# Minibinder variants against a bacterial xanthine phosphoribosyltransferase

An arginine stood out at this site on bacterial xanthine phosphoribosyltransferase, a purine salvage enzyme. It sat on a strand, between a broad nonpolar surface and a lysine-bearing loop, and formed hydrogen bonds with the backbone of the starting design, a three-helix minibinder of 63 residues.

Target sequence: MDELKRRILTEGQGLAGGILKVDSFLNHQLDPELTVSIGRELHKAFQEQGVKTASKIVTAEVSGIAPALATGLFYKVPVVFARKKLPITMSGKTYSTKIISPTKKDLSDLIISSQYLNQSDKVILIDDFLSTGKTLQSLINLVREAGATLLGVGCVIEKVFEGGRERLKDLDIPVISLARITAINAGKIELGA

Starting binder: DEEEYIEFVFRQFADVIDYFRDGYSDDDFDDDDERVLRQLLEMRDYFENNPEALRRFLREMMQ

This is the structural model for those sequences.
């Protein structure tokens, strides 16, 4: 996806510790046309891998919601996102897993109601980043707990040097990223093919 | 049918926004929550205020 890659190189900021800042177009300042294009390209990439249909797009709150919604619009299916705490209106059986906050080092929950995800669902997981793969692995655990079928995993940006793809290698499903960051050295962002 | 797709698009925004706000008051939102809520509202408003952009998007969906 050439426009996404161009934006990363021209507007992204590489920081120490492998941190990528994309505030101008992805995380802090909305670009609706870019966000819609992200959904289009994720949908197209999954179609090319044989994932023609799904019943739901699944993500975790918060930053994954916009790209997941854009992808769901192209698939014409609802988006379901895991919550960090139970909503007041959530009732019935829930599925939950633990996730470690990268910034706080605390365990927290990711929770989905069985009203929104069940064993008849065939789902695609979407997140904004593929970094260590820990968040995506936690979402995979929720999908499995619900008995749903996992069709693929997609992300907007992959930080290749953090090894998340390797963590997911045994899934036997498409793992798609629209932009692959191979290195961040002294603020310089390097993209792969 | 174009009207069905328009209804679908705005229903998806409404459902996601309503579910996201569920269980929170505005005072409970941190900076990331507020940012993502604004993202969702701005995407919806983009389609509401730009009929040509919406029609272009719908043509892509119907292909």
């Amino acid at each position: 996806m050439d426009e996404l890659k161009r934006r990363i190189l021209t507007e992204g900021q590489g920081l120490a510790g492998g941190i990528l800042k994309v505030d101008s177009f992805l995380n802090h300042q909305l670009d609706p046309e870019l966000t819609v294009s992200i959904g289009r390209e994720l949908h197209k990439a999954f179609q090319e891998q044989g994932v023609k249909t799904a019943s739901k797009i699944v993500t975790a709150e918060v930053s994954g919601i916009a790209p997941a919604l854009a992808t769901g619009l192209f698939y014409k299916v609802p988006v379901v996102f895991a919550r960090k705490k139970l909503p007041i209106t959530m009732s019935g059986k829930t599925y939950s897993t633990k996730i470690i906050s990268p910034t706080k080092k605390d365990l927290s929950d990711l929770i989905i109601s069985s009203q929104y995800l069940n064993q008849s669902d065939k789902v695609i997981l979407i997140d904004d980043f593929l970094s260590t793969g820990k968040t995506l692995q936690s979402l995979i655990n929720l999908v499995r707990e619900a008995g749903a079928t996992l069709l693929g995993v997609g992300c907007v940006i992959e930080k290749v040097f953090e090894g998340g793809r390797e963590r997911l290698k045994d899934l036997d499903i498409p793992v798609i990223s629209l932009a692959r960051i191979t290195a961040i050295n002294a603020g310089k962002i390097e993209l792969g093919a | 049918d174009e009207e069905e797709y328009i209804e679908f698009v705005f229903r998806q925004f409404a459902d996601v926004i309503d579910y996201f706000r569920d269980g929170y008051s505005d005072d409970d939102f941190d900076d990331d929550d507020e940012r993502v809520l604004r993202q969702l509202l701005e995407m919806r408003d983009y389609f509401e205020n730009n009929p040509e952009a919406l029609r272009r998007f719908l043509r892509e969906m119907m292909q």

All structures and effects on binding here were computed predictions, plausible at best, and none was measured. Each variant was made from the best design so far, called the baseline, and compared with it.

## Contacts along the three helices

The Q12K substitution changed a glutamine in binder helix 1 that rested against target Leu73. For this variant, predicted binding persisted about unchanged, and the baseline was kept. Binder Lys12 still met target Leu73, probably because lysine and glutamine both offer a stretch of methylene groups to a nonpolar neighbour.

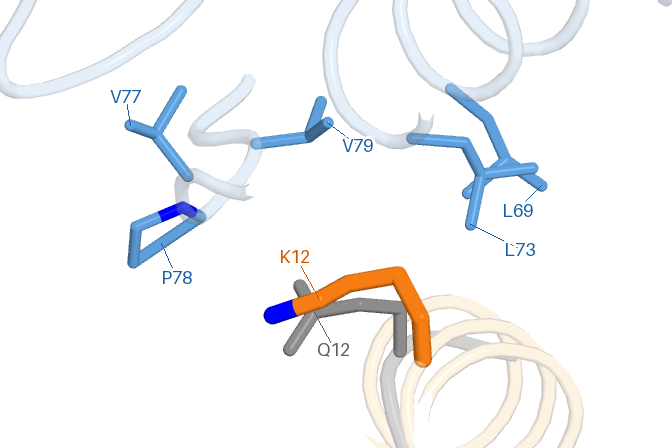
Q12K beside target Leu69, Leu73 and Val77, with the old side chain in gray, the new one in orange and target residues in blue. Only one of the repeated predictions is pictured each time, with dashes for its possible hydrogen bonds; some don't hold up in repeat predictions, and the text doesn't count them.

F20L replaced a helix 1 ring that lay against target Val62, Ile65 and Phe81, at a position whose backbone hydrogen-bonded to target Arg83. With F20L in place, modelled binding was stronger than for the baseline, and the substitution was carried forward. Binder Leu20 kept only the Phe81 contact and the backbone bond, while binder Asp28 gained a salt bridge to target Lys85. The smaller side chain may have let the adjoining loop settle better, although the local contacts alone did not explain the gain.

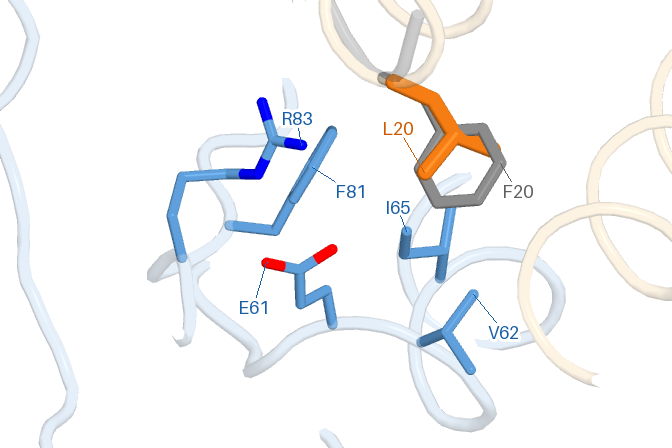
F20L with target Val62, Ile65, Phe81 and Arg83.

V36N+E60W altered binder Val36 in helix 2, which touched target Val62, and binder Glu60 in helix 3, which paired with target Arg40 and touched target Phe74. Modelled in complex, the variant was seemingly no different as a binder and was set aside. The asparagine met target Val62 and Ser63, and the tryptophan covered target Val36, Arg40 and Phe74. Added surface may have offset the lost salt bridge, but the two substitutions were not separated.

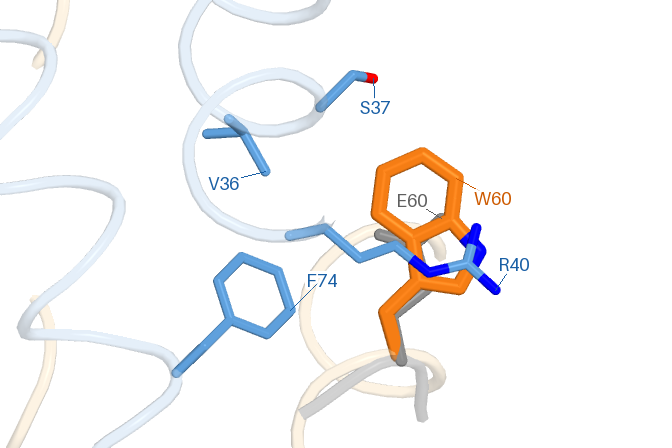
E60W with target Val36, Arg40 and Phe74.

## The helix 1 phenylalanines

F8V shortened a binder side chain that nestled against target Leu73, Lys76 and Val77. For this variant, predicted binding deteriorated, so Phe8 stayed. The valine made no lasting contact with the target, presumably because it was too short to span the gap that the ring had filled.

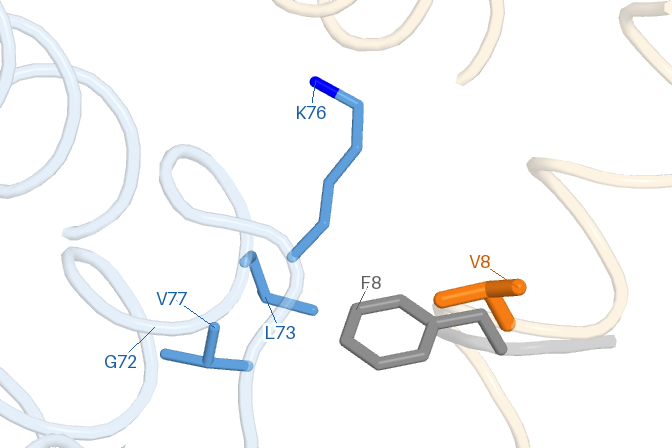
F8V with target Leu73, Lys76 and Val77.

F13K put lysine in place of a binder ring that leaned on target Leu69. With F13K in place, computed binding was far weaker than for the baseline, and the variant was dropped. The binder could not be placed with confidence, so no new contacts could be read. The cost of burying a charge against a nonpolar surface was a likely cause, and the binder's own fold may also have suffered.

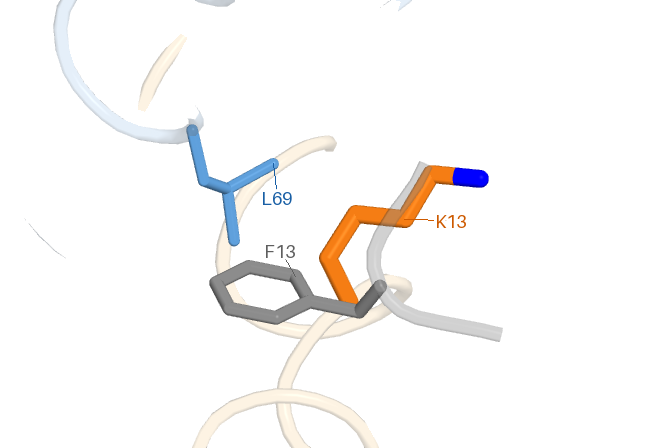
F13K with target Leu69.

## The loop and the middle of helix 1

Y24F removed the hydroxyl from a binder loop tyrosine that hydrogen-bonded to the backbone of target Lys85 and lay along target Lys85 and Pro87. The modelled variant seemed to bind as well as the baseline, which was kept. Binder Phe24 only grazed target Arg83, suggesting that the tyrosine's contacts had contributed little.

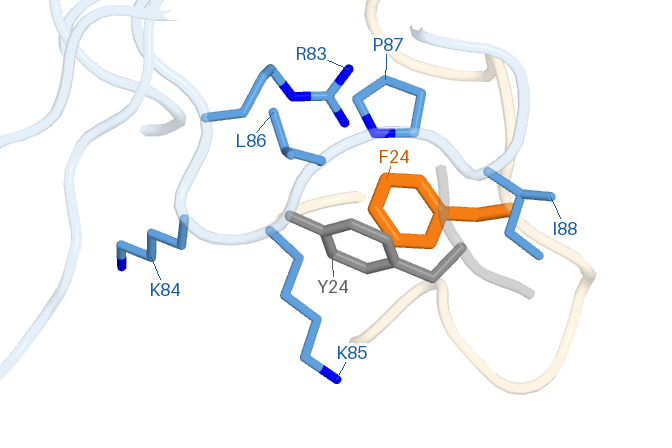
Y24F with target Arg83, Lys85 and Pro87.

Q12S+E60S trimmed binder Gln12, next to target Leu73, and binder Glu60, next to target Arg40 and Phe74. Predicted binding held about level, and neither substitution was retained. Binder Ser12 brushed target Leu69 and Leu73, while binder Ser60 hardly reached its former partners. Neither long side chain appeared essential, perhaps because water competes well for such polar groups.

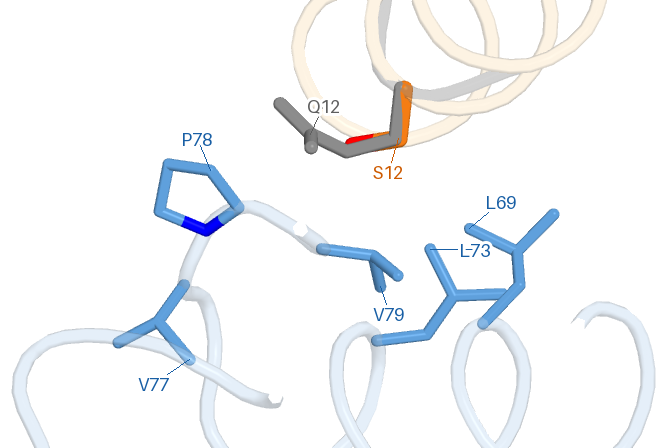
Q12S with target Leu69, Leu73 and Val77.

V16M lengthened a helix 1 valine that sat just within reach of target Ile65, Leu69, Val79 and Phe81. With V16M in place, binding was predicted to be far weaker, and Val16 stayed. The methionine made fuller contact with target Leu69, Val79 and Phe81, while binder Tyr19 lost touch with target Tyr116. The space probably suited a small residue, so extra bulk may have disturbed the seating of the helix even as it added contact.

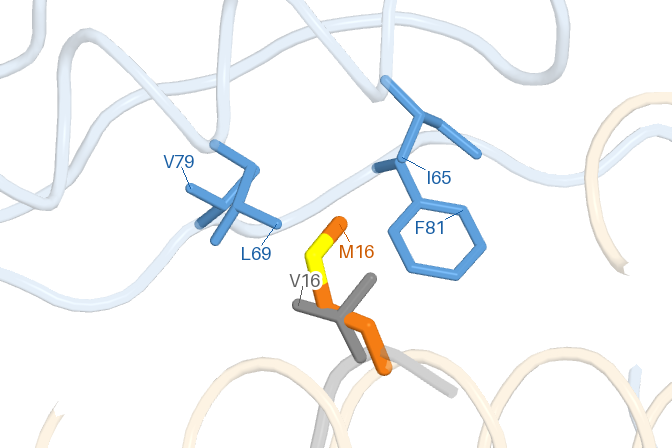
V16M with target Ile65, Leu69, Val79 and Phe81.

## Along helix 2

E42N+F47Y changed binder Glu42, which lay against target Leu30, and binder Phe47, which lay against target Val36. Modelled in complex, this variant was seemingly a stronger binder, and both substitutions joined F20L in the baseline. The asparagine only skimmed target Leu30 and Pro32, the tyrosine kept the contact with target Val36, and binder Asp28 now also rested against target Lys85. Removing a charge beside a leucine may have helped, as may adding a hydroxyl, but neither substitution could be credited alone.

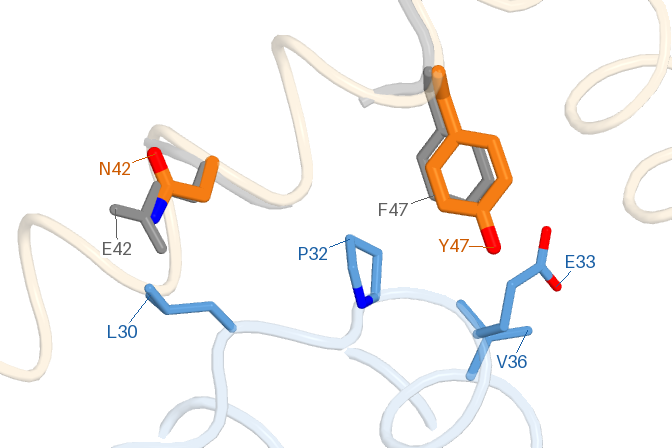
E42N+F47Y with target Leu30, Pro32, Glu33 and Val36.

D32N+E60Q neutralised binder Asp32, in marginal contact with target Val62, and binder Glu60, the salt-bridge partner of target Arg40. For this variant, expected binding persisted about unchanged, and the baseline stood. Binder Asn32 remained marginal, while binder Gln60 hydrogen-bonded to target Arg40 and still touched target Phe74. As with tryptophan and serine, the charge at position 60 looked dispensable.

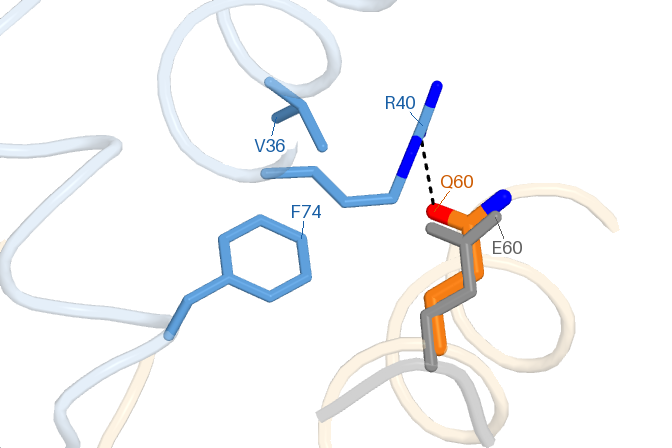
E60Q with target Val36, Arg40 and Phe74.

L40M exchanged a binder leucine seated against target Ile65 and Ala66 for an unbranched side chain. With L40M in place, modelled binding was weaker than for the baseline, so leucine was kept. The methionine held target Ala66 but lost Ile65, and binder Phe13 lost target Leu73. Leucine's branched shape probably fitted this spot better than the more flexible methionine.

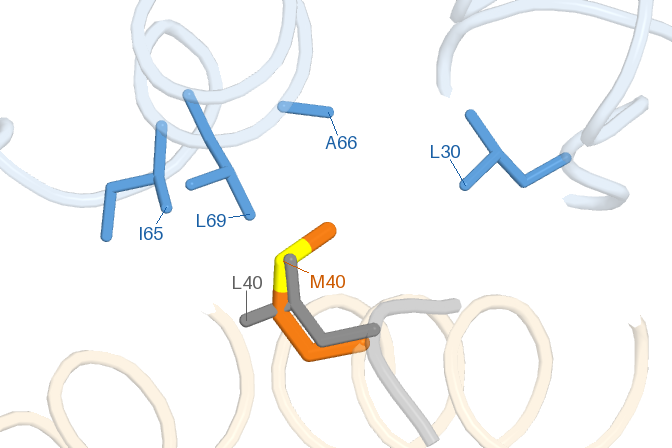
L40M with target Leu30, Ile65, Ala66 and Leu69.

## The loop and helix 3

D22G removed a binder loop side chain that lightly touched target Arg83, Pro87 and Thr89. The modelled variant seemed no different as a binder and was not kept. The glycine just reached target Thr89, while binder Tyr24 gained contact with target Pro87 and a hydrogen bond to the backbone of target Lys84. The loop apparently could rearrange at little cost.

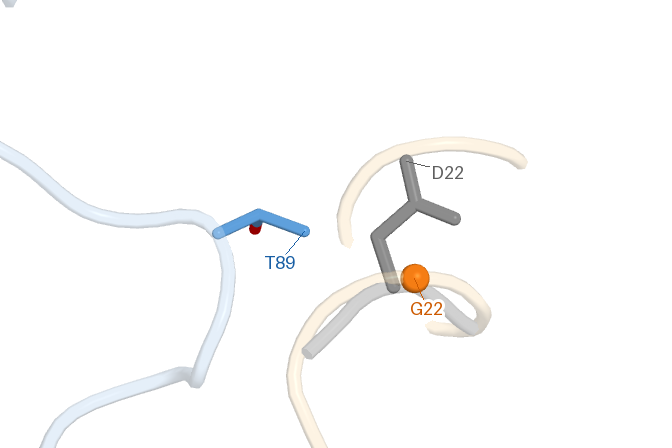
D22G with target Thr89.

Y24L+D28E changed binder Tyr24, which in this baseline hydrogen-bonded to target Glu61 and lay against it and Arg83, and binder Asp28, which paired with target Lys85. Predicted binding stayed about the same, as did the baseline. The leucine made only glancing contact with target Arg83, and the glutamate preserved the salt bridge. This again suggested that the tyrosine was not needed.

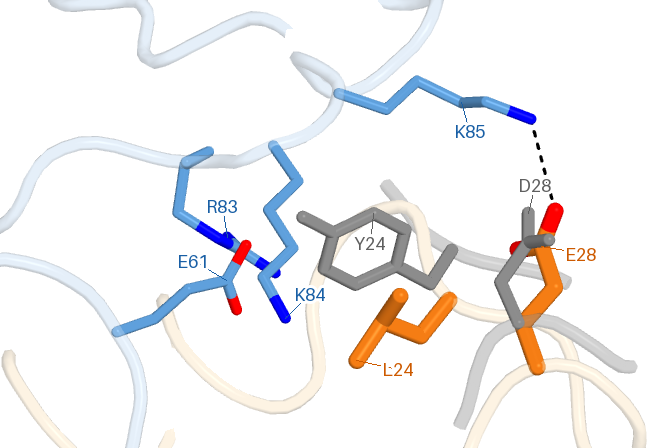
Y24L+D28E with target Glu61, Arg83 and Lys85.

E52A replaced a glutamate in binder helix 3 that had no persistent target contact. With E52A in place, computed binding was about the same as for the baseline, which was retained. The alanine also stayed clear of the target, which probably explained the lack of effect.

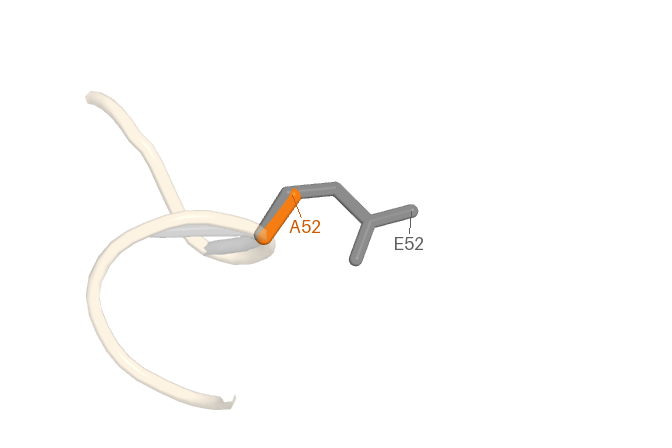
E52A, with no target residue near enough to be drawn.

## Around target Ile65 and Ala66

V9I+V16F enlarged binder Val9, which grazed target Leu73, and binder Val16, loosely surrounded by target Ile65, Leu69, Val79 and Phe81. Modelled in complex, the variant was seemingly a far weaker binder and was discarded. The isoleucine's contact stayed faint, while the phenylalanine pressed against the residues around it. Binder Leu20 lost its backbone bond to target Arg83, and binder Leu40 lost target Ala66. Crowding at position 16 would agree with the V16M result, though a contribution from V9I could not be excluded.

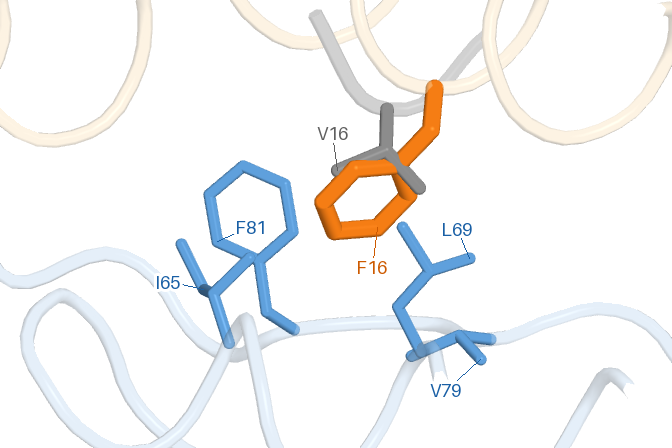
V16F with target Ile65, Leu69, Val79 and Phe81.

Q39G removed a helix 2 side chain in light contact with target Leu26, Asn27, Gln29, Thr35 and Ala66. For this variant, predicted binding was essentially unchanged, and Gln39 stayed. The glycine skimmed target Leu30, and binder Tyr47 gained contact with target Pro32 and a hydrogen bond to its backbone. The glutamine's contacts were presumably minor or were compensated.

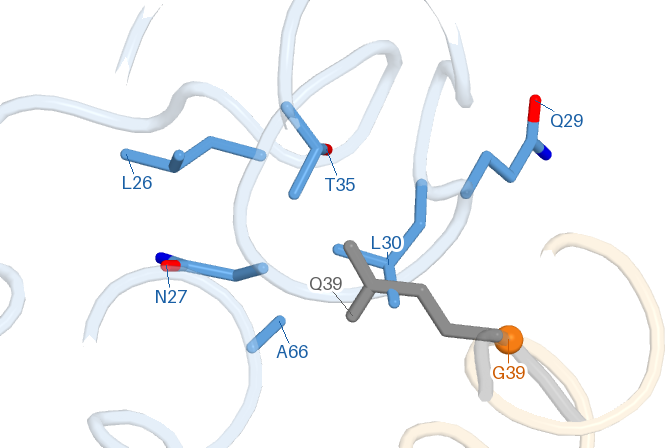
Q39G with target Asn27, Leu30, Thr35 and Ala66.

## The resulting complex

The best design overall carried F20L+E42N+F47Y. It was predicted to bind far better than the starting design, and its interface was modelled with confidence.

Final binder: DEEEYIEFVFRQFADVIDYLRDGYSDDDFDDDDERVLRQLLNMRDYYENNPEALRRFLREMMQ

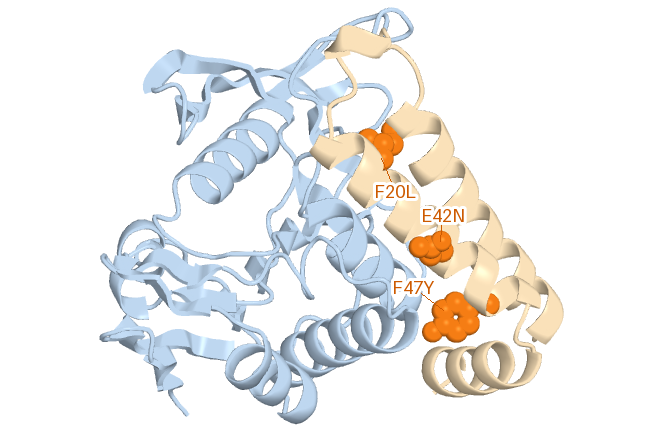
The whole final complex, with the target in pale blue, the binder in pale orange and the side chains changed by F20L+E42N+F47Y as orange spheres.

## What this target wants from a binder

The predictions favored well-fitted nonpolar side chains across the middle of the site: binder Phe8 against target Leu73, Lys76 and Val77, binder Phe13 against target Leu69 and Leu73, and binder Leu40 against target Ile65 and Ala66. Near target Phe81 they favored modest size, with valine at binder position 16 and leucine at position 20, whose backbone bonded to target Arg83. Binder Asn42 and Tyr47 were favored as a pair. Binder Tyr19, Met43, Tyr46 and Phe57 also lined the interface, but were never varied.

Binder positions 12, 22, 24, 39, 52 and 60 accepted the substitutions tried without predicted gain or loss, as did 28, 32 and 36 within paired substitutions. The changes to avoid, according to the predictions, were a short side chain at position 8, a charge at 13, added bulk at 16 and methionine in place of the branched leucine at 40.